Student: The target is the phage recombination protein Bet: MNREKLTELYKKYDLTADDVFKHQHYVIITRQGIDKIQAIEKIHISYKVIKCEPNFAVFQAYATKEDASVETFGSALKGDNYKDGNCNSWYVAEMAEKRAMSRAVLKLTGFYELGVFGEDESDSFKK

The starting design is a 63-residue minibinder: SKLEDLRETAEEMEGYAREIPSLIEELAKAGGAEAKEVRRKLRRSVRYFGILQDIFQFQFAEL

Predicted structure:
Amino acid sequence: MNREKLTELYKKYDLTADDVFKHQHYVIITRQGIDKIQAIEKIHISYKVIKCEPNFAVFQAYATKEDASVETFGSALKGDNYKDGNCNSWYVAEMAEKRAMSRAVLKLTGFYELGVFGEDESDSFKK
Amino acid sequence: SKLEDLRETAEEMEGYAREIPSLIEELAKAGGAEAKEVRRKLRRSVRYFGILQDIFQFQFAEL
Repeated sequence: MNREKLTELYKKYDLTADDVFKHQHYVIITRQGIDKIQAIEKIHISYKVIKCEPNFAVFQAYATKEDASVETFGSALKGDNYKDGNCNSWYVAEMAEKRAMSRAVLKLTGFYELGVFGEDESDSFKK
Repeated sequence: SKLEDLRETAEEMEGYAREIPSLIEELAKAGGAEAKEVRRKLRRSVRYFGILQDIFQFQFAEL
């Protein structure tokens, strides 16, 4: 984990203890923190519904800032555990959307390369 | 070790779970600016408990 780069990003986006959660090797940006980063960088995001069913959803996020862009995907499959699915809530469309958005914001801003995930990206925490 | 990580995650969850009832009582008594600050702390504790629950579920699945 590159602490110097993380400290620079925390300052750049005015991230506080309410925006960042740390536990063991995990560094996780809360939904509030993601919104703050998106607003400061003026990231525009458009979504495409790839799949939307009662218990399974896949959303594509296309995000841009200035001249940079990224395309990410979020998915939610309702299951009782991480072997059967990646979401334990019936709100699969909302979860898929939030996951796609969080990935897009964090990839565009350099957090993802530092191993930092958003709070909605629990399907990525094993890394 | 995986078991040590799982135990530590559970212990941190316990810490927040103990703090939350205290913050709820404090919020019931607070007014004005104090109530706003207590509410902020409560939201943070509940959110962090939720994040730890996700981590716990992943760590448990890896046993």

Where do the two meet?

Tutor: Every structure and outcome here is a model's prediction, with nothing measured at the bench. The binder's second helix lays Y48, I51, L52 and I55 across target strands bearing F21, H23, Y26 and I28. On one side, binder R40 and R44 form salt bridges with target D18, and binder R47 with target E119. On the other, binder D54 and F58 lie against the target's helical F125. The binder's first helix adds mostly polar contacts with target H23 and Q24.

Student: With the starting design as the running best, what does T9S do?

Tutor: It is predicted to be neutral, so T9 stays. In the binder's first helix, threonine both hydrogen-bonds to target H23 and rests against it. Serine has the hydroxyl without the methyl, and keeps only the hydrogen bond. That suggests the lost packing is worth little.

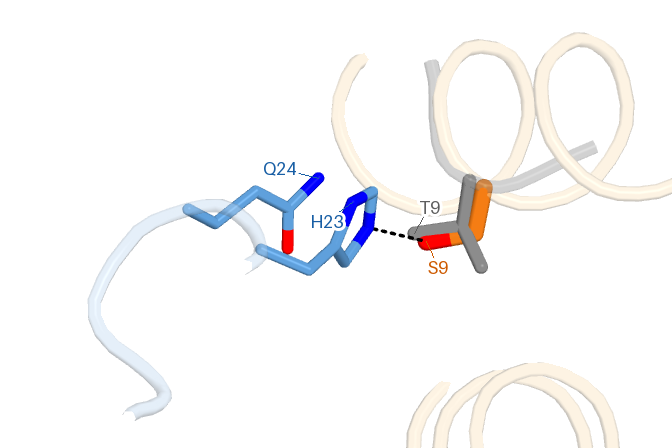
T9S near target H23 and Q24, with the old side chain in gray, the new one in orange and target residues in blue. Dashes in these pictures mark polar contacts in a single prediction; only those that persist from model to model count as bonds in the text.

Student: What about L52I?

Tutor: This mutant scores level with the running best and is not kept. Leucine and isoleucine both sit against target F21 and H23, and binder Y16 now reaches F21 as well. The site seems to accept either branching pattern in a hydrophobic side chain of this size.

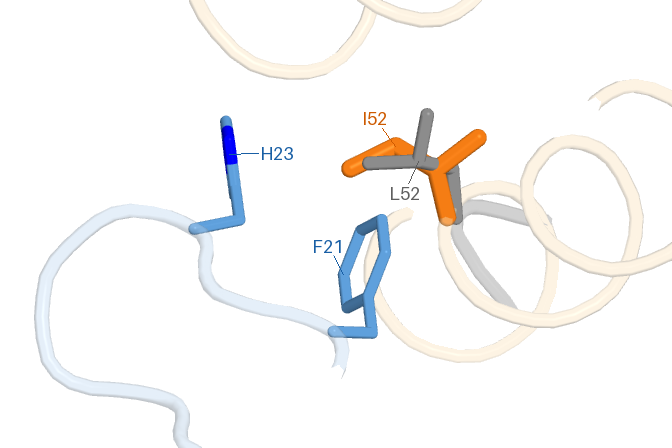
L52I beside target F21 and H23.

Student: And I55L?

Tutor: Predicted affinity is lower, so I55 stays. Isoleucine nestles among the rings of target H23, Y26 and F125, whereas the leucine mutant cannot be placed reliably on the target. Since the two residues match in size and are similarly hydrophobic, shape probably matters here.

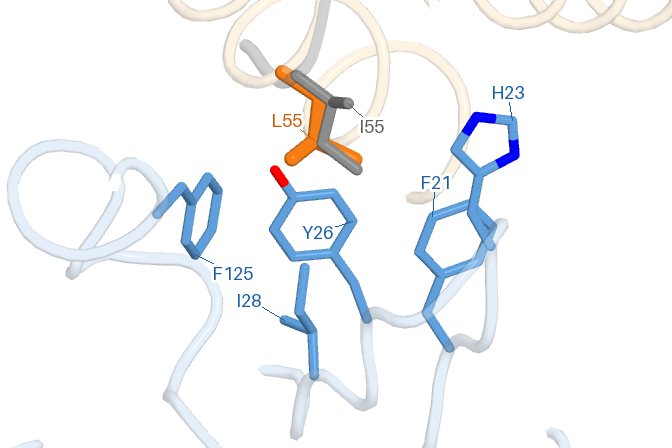
I55L among target F21, H23, Y26, I28 and F125.

Student: How do R40A, R47E and I55M fare together?

Tutor: They are predicted to be strongly deleterious and are dropped. No dependable bound structure emerges, so only the old contacts offer clues. Alanine cannot keep the salt bridge to target D18, glutamate would put a negative charge by target E119, and methionine reshapes the side chain facing target Y26 and F125. Any of these could contribute.

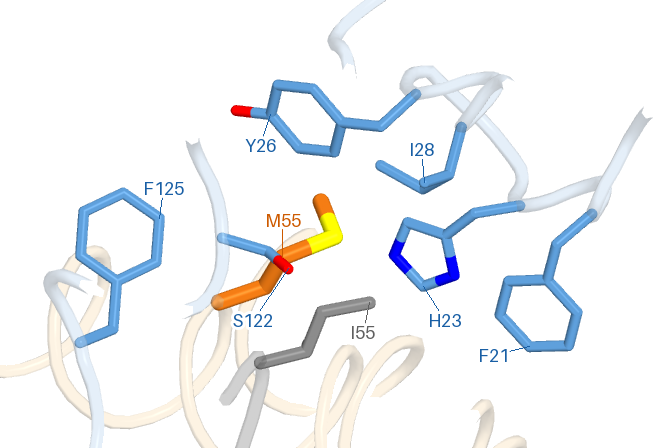
I55M with target H23, Y26, F125 and their neighbors.

Student: What happens with R44K, I55W and F58Y?

Tutor: The set is predicted to impair binding and is not kept. In the running best, R44 pairs with target D18, I55 fits among the target's rings, and F58 lies on target F125 and K126. The mutant's placement is uncertain. Tryptophan may be too bulky, but its effect cannot be separated from the others.

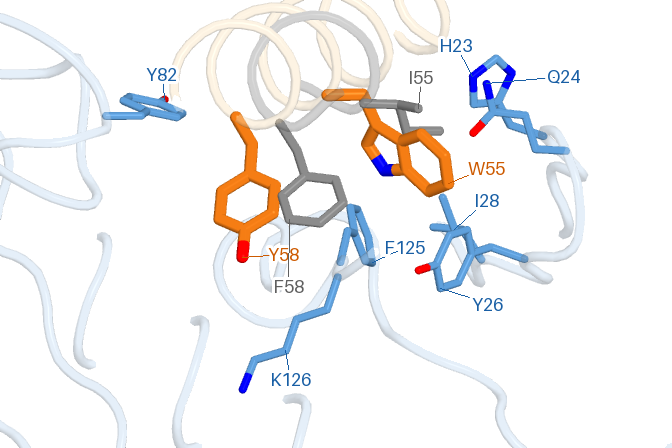
I55W and F58Y near target H23, Y26, Y82, F125 and K126.

Student: What does Y48F do?

Tutor: It is predicted to be beneficial, and this mutant becomes the running best. Tyrosine leans on target F21 and hydrogen-bonds to the backbone of target A17. Phenylalanine gives up that bond but keeps the ring contact, while binder R40 settles against target D18. Perhaps the hydroxyl's bond does not repay the cost of taking it out of water.

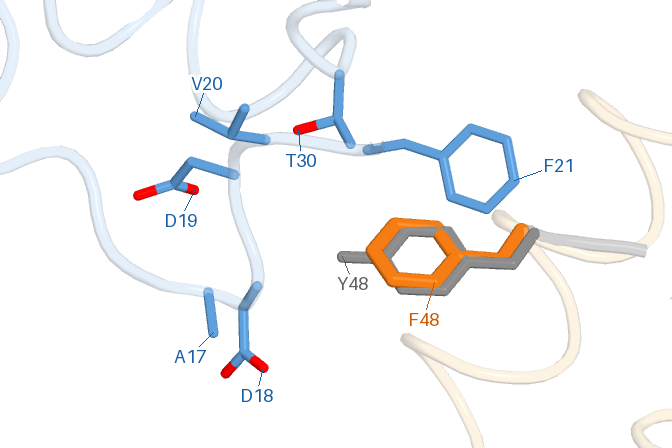
Y48F with target A17, D18, F21 and nearby residues.

Student: And F58V?

Tutor: Predicted affinity is higher, so F58V joins Y48F in the running best. Valine, near the end of the second helix, still meets target F125 and K126 and adds Y82, in a target loop. Binder A61 also reaches Y82, and binder Y16 meets target F21. The smaller side chain may let the helix sit closer to that loop.

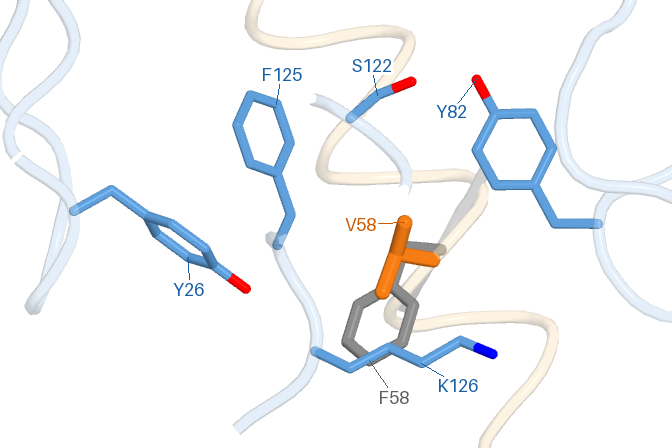
F58V among target Y26, Y82, S122, F125 and K126.

Student: How does E8S compare?

Tutor: It scores about the same as the running best, and E8 stays. The first-helix glutamate hydrogen-bonds to target Q24, while the shorter serine only grazes target H23 and Q24. That bond appears to add little, as is common where water can stand in as a partner.

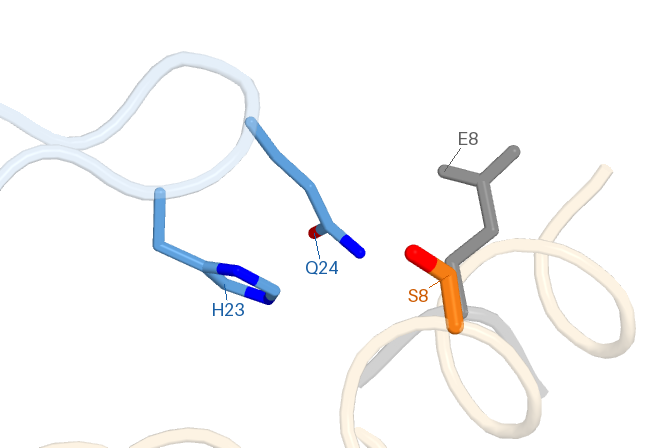
E8S beside target H23 and Q24.

Student: What about D54E?

Tutor: This mutant scores far below the running best and is set aside. Aspartate here hydrogen-bonds to target Y82 and lies against target S122 and F125. Glutamate keeps the charge and adds just a methylene, yet the binder no longer has a well-defined position. The extra reach may disturb the fit in this particular sequence, though no new contacts are available to confirm it.

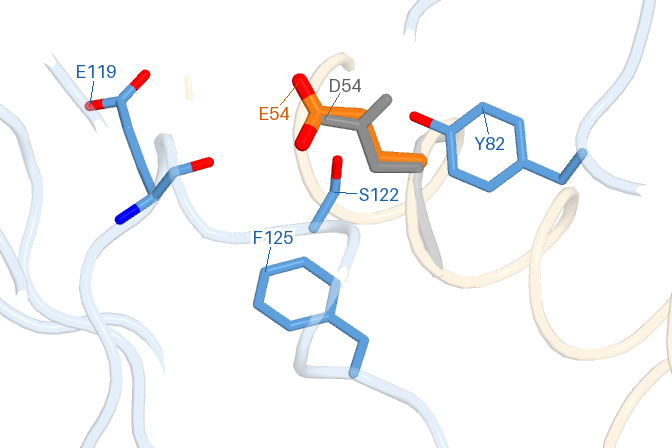
D54E laid onto the earlier design's pose, near target Y82, E119, S122 and F125.

Student: What does R40Y do?

Tutor: It is predicted to be deleterious, so R40 stays. Arginine rests against target D18 and forms a salt bridge with it. Tyrosine still touches D18 and hydrogen-bonds to it, and binder I55 gains contact with target I28. A neutral hydrogen bond apparently does not replace the charge pair.

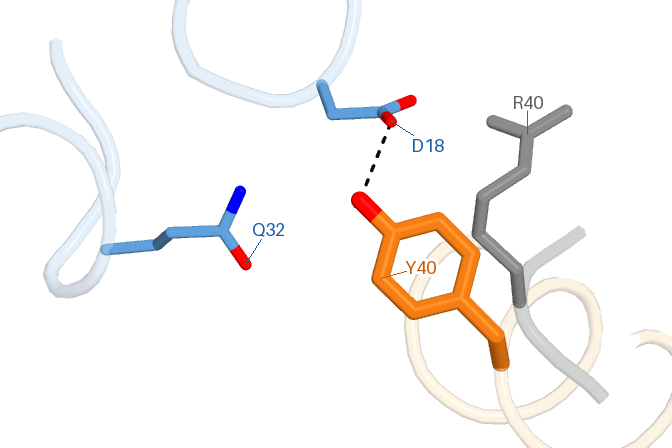
R40Y near target D18 and Q32.

Student: And R40D?

Tutor: Predicted affinity is lower than for the running best, and the edit is dropped. Aspartate makes no lasting contact with the target, and binder Y16 leaves target F21. It is short and shares the charge of target D18. Together with the tyrosine mutant, this points to a preference for positive charge at position 40.

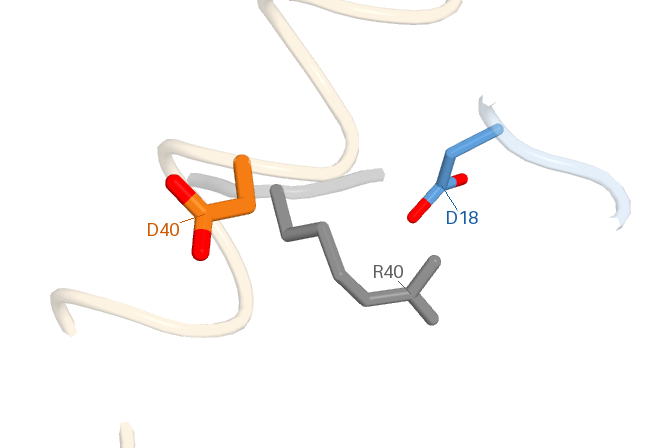
R40D with target D18.

Student: How does E62R fare?

Tutor: It is predicted to impair binding severely and is not kept. E62, at the binder's C-terminal end, only brushes target K126 and K127, and the arginine mutant has no trustworthy placement. So faint a contact does not explain so large a loss, although reversing the charge beside these lysines could turn attraction into repulsion.

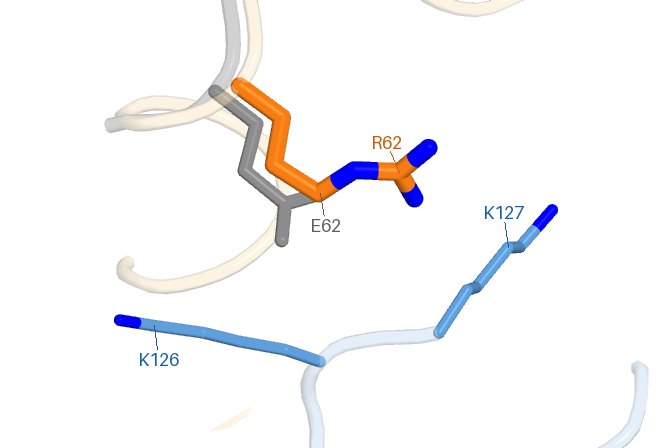
E62R superimposed on the earlier design's pose, beside target K126 and K127.

Student: What about E8T, I51S and Q59T together?

Tutor: Predicted affinity is much lower, and none is carried forward. T8 keeps the hydrogen bond to target Q24, but T59 loses its own. Where I51 spans target F21, I28 and E119, serine reaches only F21, and the first helix's contacts also rearrange. A small polar residue in the hydrophobic center is a plausible cause, though it is not tested alone.

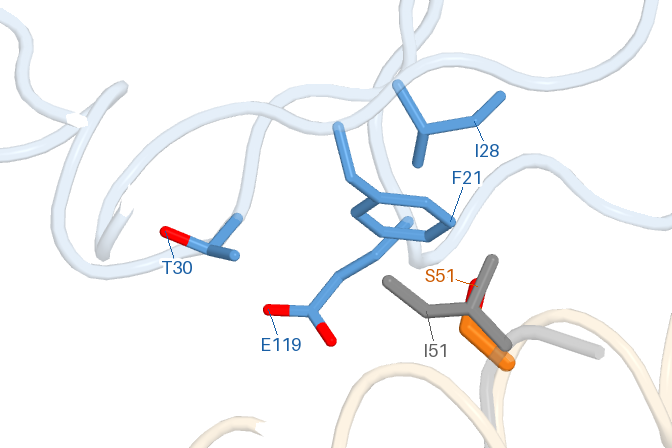
I51S among target F21, I28, T30 and E119.

Student: And D5A, F48Q and L52R?

Tutor: That combination scores far below the running best and is discarded. Before the edits, D5 contacts target Q24 and pairs with target K127, while F48 and L52 cover target F21. Afterward, the bound arrangement is unresolved. Polar and charged side chains probably suit the F21 ring poorly, but losing the aspartate may matter too.

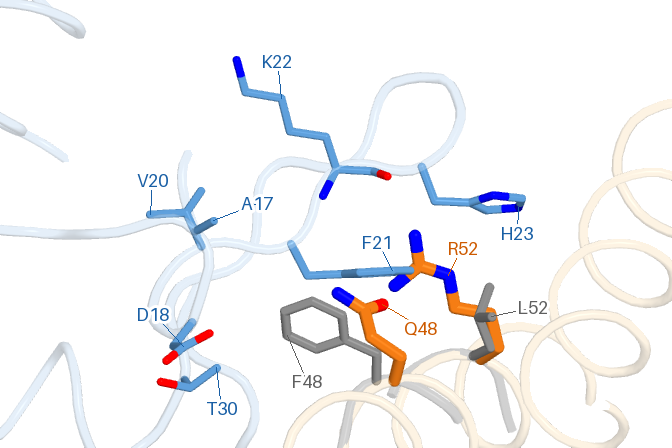
F48Q and L52R laid onto the earlier design's pose, around target F21, H23 and their neighbors.

Student: What happens with E12A, K36R and D54E?

Tutor: Together they are predicted to improve binding, and all three enter the running best. A12 gives up glutamate's hydrogen bond to target H23 and hardly touches it. Binder position 36 has no persistent target contact as either lysine or arginine. E54 keeps the hydrogen bond to target Y82 and adds one to target S122, while losing contact with target F125.

Student: How does that square with D54E on its own?

Tutor: The effect of glutamate seems to depend on E12A, K36R or both. The contacts do not show why, and no single edit can take the credit.

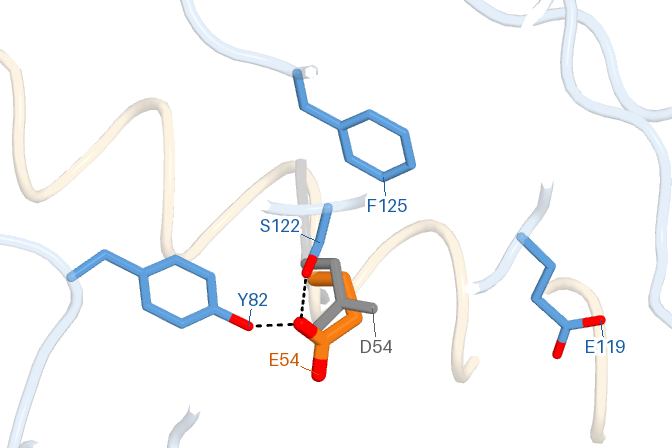
D54E with target Y82, E119, S122 and F125.

Student: How do E8Q, I55M and Q57N compare?

Tutor: They are predicted to be highly deleterious, so the running best stands. There, E8 bonds to target Q24, I55 sits among target H23, Y26 and F125, and Q57 leans on target Y82. The mutant gives no reliable complex. The I55L result makes position 55 a suspect, but shortening residue 57 could also be costly.

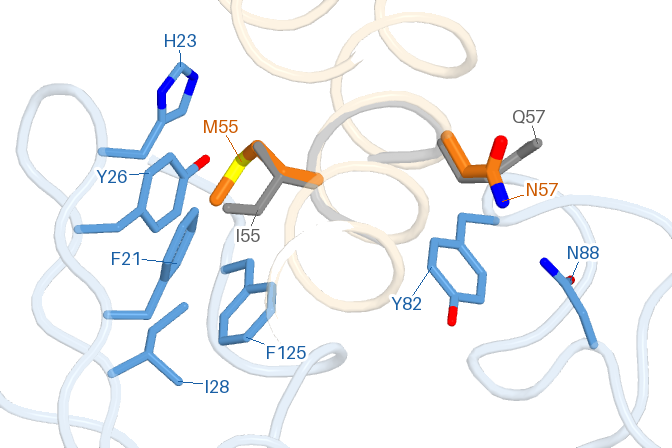
I55M and Q57N superimposed on the earlier design's pose, near target H23, Y26, Y82 and F125.

Student: What does E8S do in this background?

Tutor: It is predicted to be neutral here too, and is not adopted. Serine loses the hydrogen bond to target Q24 and only skims that residue and target H23. Binder T9 picks up a bond to Q24, which may compensate.

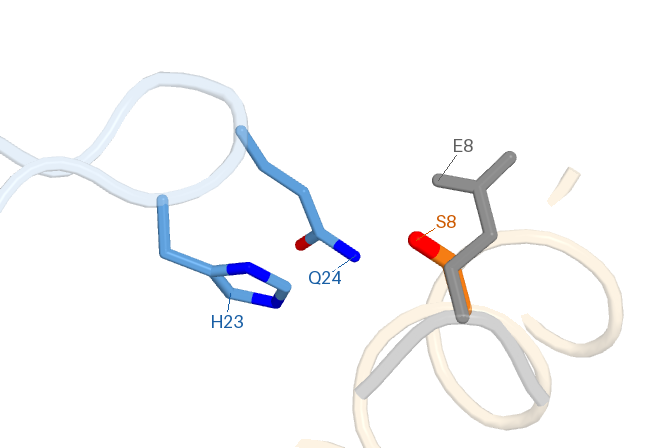
E8S next to target H23 and Q24.

Student: What about E8H, F48I and E54H?

Tutor: Predicted affinity is far lower, and the set is dropped. H8 loses the bond to target Q24, I48 still meets target F21, and H54 bonds to target Y82 but no longer to S122, though it touches S122 and F125. Elsewhere, binder T9 gains a bond to Q24, but R44 stops packing against target D18, A61 loses its backbone hydrogen bond with target K83, and E62 leaves target K126. Such scattered losses suggest the second helix sits less snugly, without showing which edit is responsible.

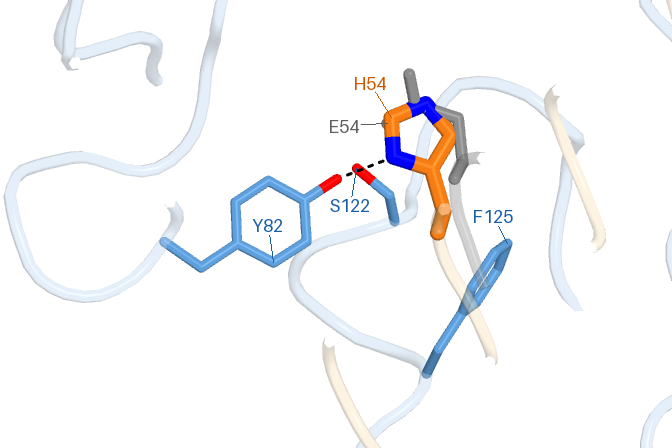
E54H beside target Y82, S122 and F125.

Student: And I55R?

Tutor: It is predicted to impair binding greatly, so I55 stays. Isoleucine's packing against target H23, Y26 and F125 gives way to a complex with no clear arrangement. Arginine is probably too long for this space, and its charge would be costly to bury.

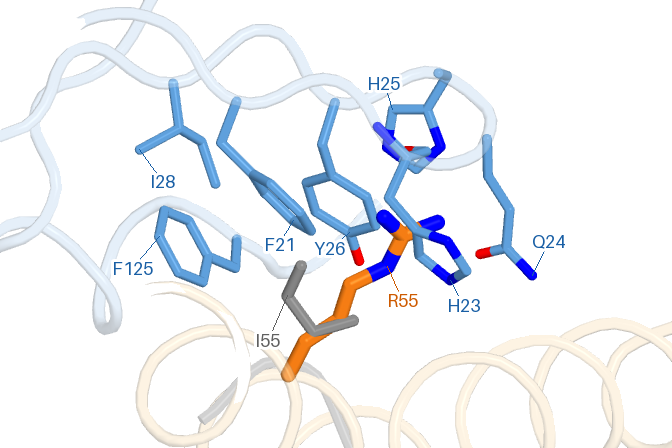
I55R laid onto the earlier design's pose, among target H23, Y26, F125 and nearby residues.

Student: Which design ranks highest overall?

Tutor: The one carrying E12A, K36R, Y48F, D54E and F58V. It scores far above the starting design, and its interface is predicted with confidence.

Its sequence is: SKLEDLRETAEAMEGYAREIPSLIEELAKAGGAEAREVRRKLRRSVRFFGILQEIFQVQFAEL

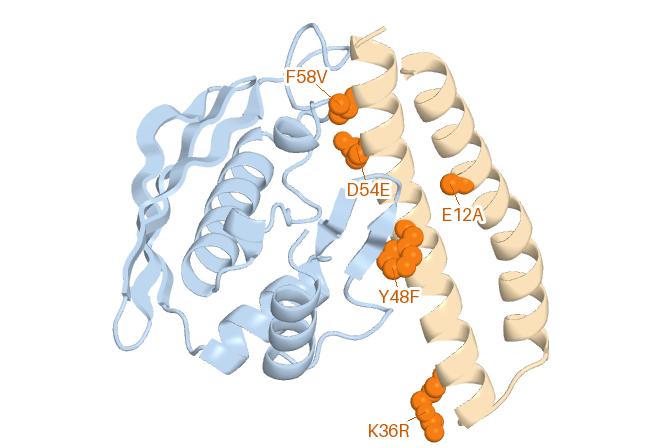
The whole final complex, with the target in pale blue, the binder in pale orange and side chains that differ from the start as orange spheres.

Student: So what does this target want from a binder?

Tutor: The predictions favor a helix with a hydrophobic face, formed by binder positions 48, 51, 52, 55 and 58, covering target F21, H23, Y26, I28 and F125. They prefer phenylalanine to tyrosine at 48 and valine to phenylalanine at 58, and accept leucine or isoleucine at 52. Isoleucine is favored at 55, where even leucine scores lower. It also looks worth keeping at 51, though that evidence comes from combined edits.

Around this face, they favor matching charges, with binder arginines at 40 and 44 for target D18 and at 47 for target E119. Of these, only position 40 is tested alone. Glutamate at binder 62 suits the neighborhood of target K126 and K127. Position 54 takes an acidic side chain that hydrogen-bonds to target Y82, with glutamate favored only alongside E12A and K36R. Binder positions 8 and 9 are more forgiving, and each tolerates serine.

The predictions argue against polar or charged residues in the hydrophobic face, a change of shape at 55, loss of the positive charge at 40, and arginine at 62.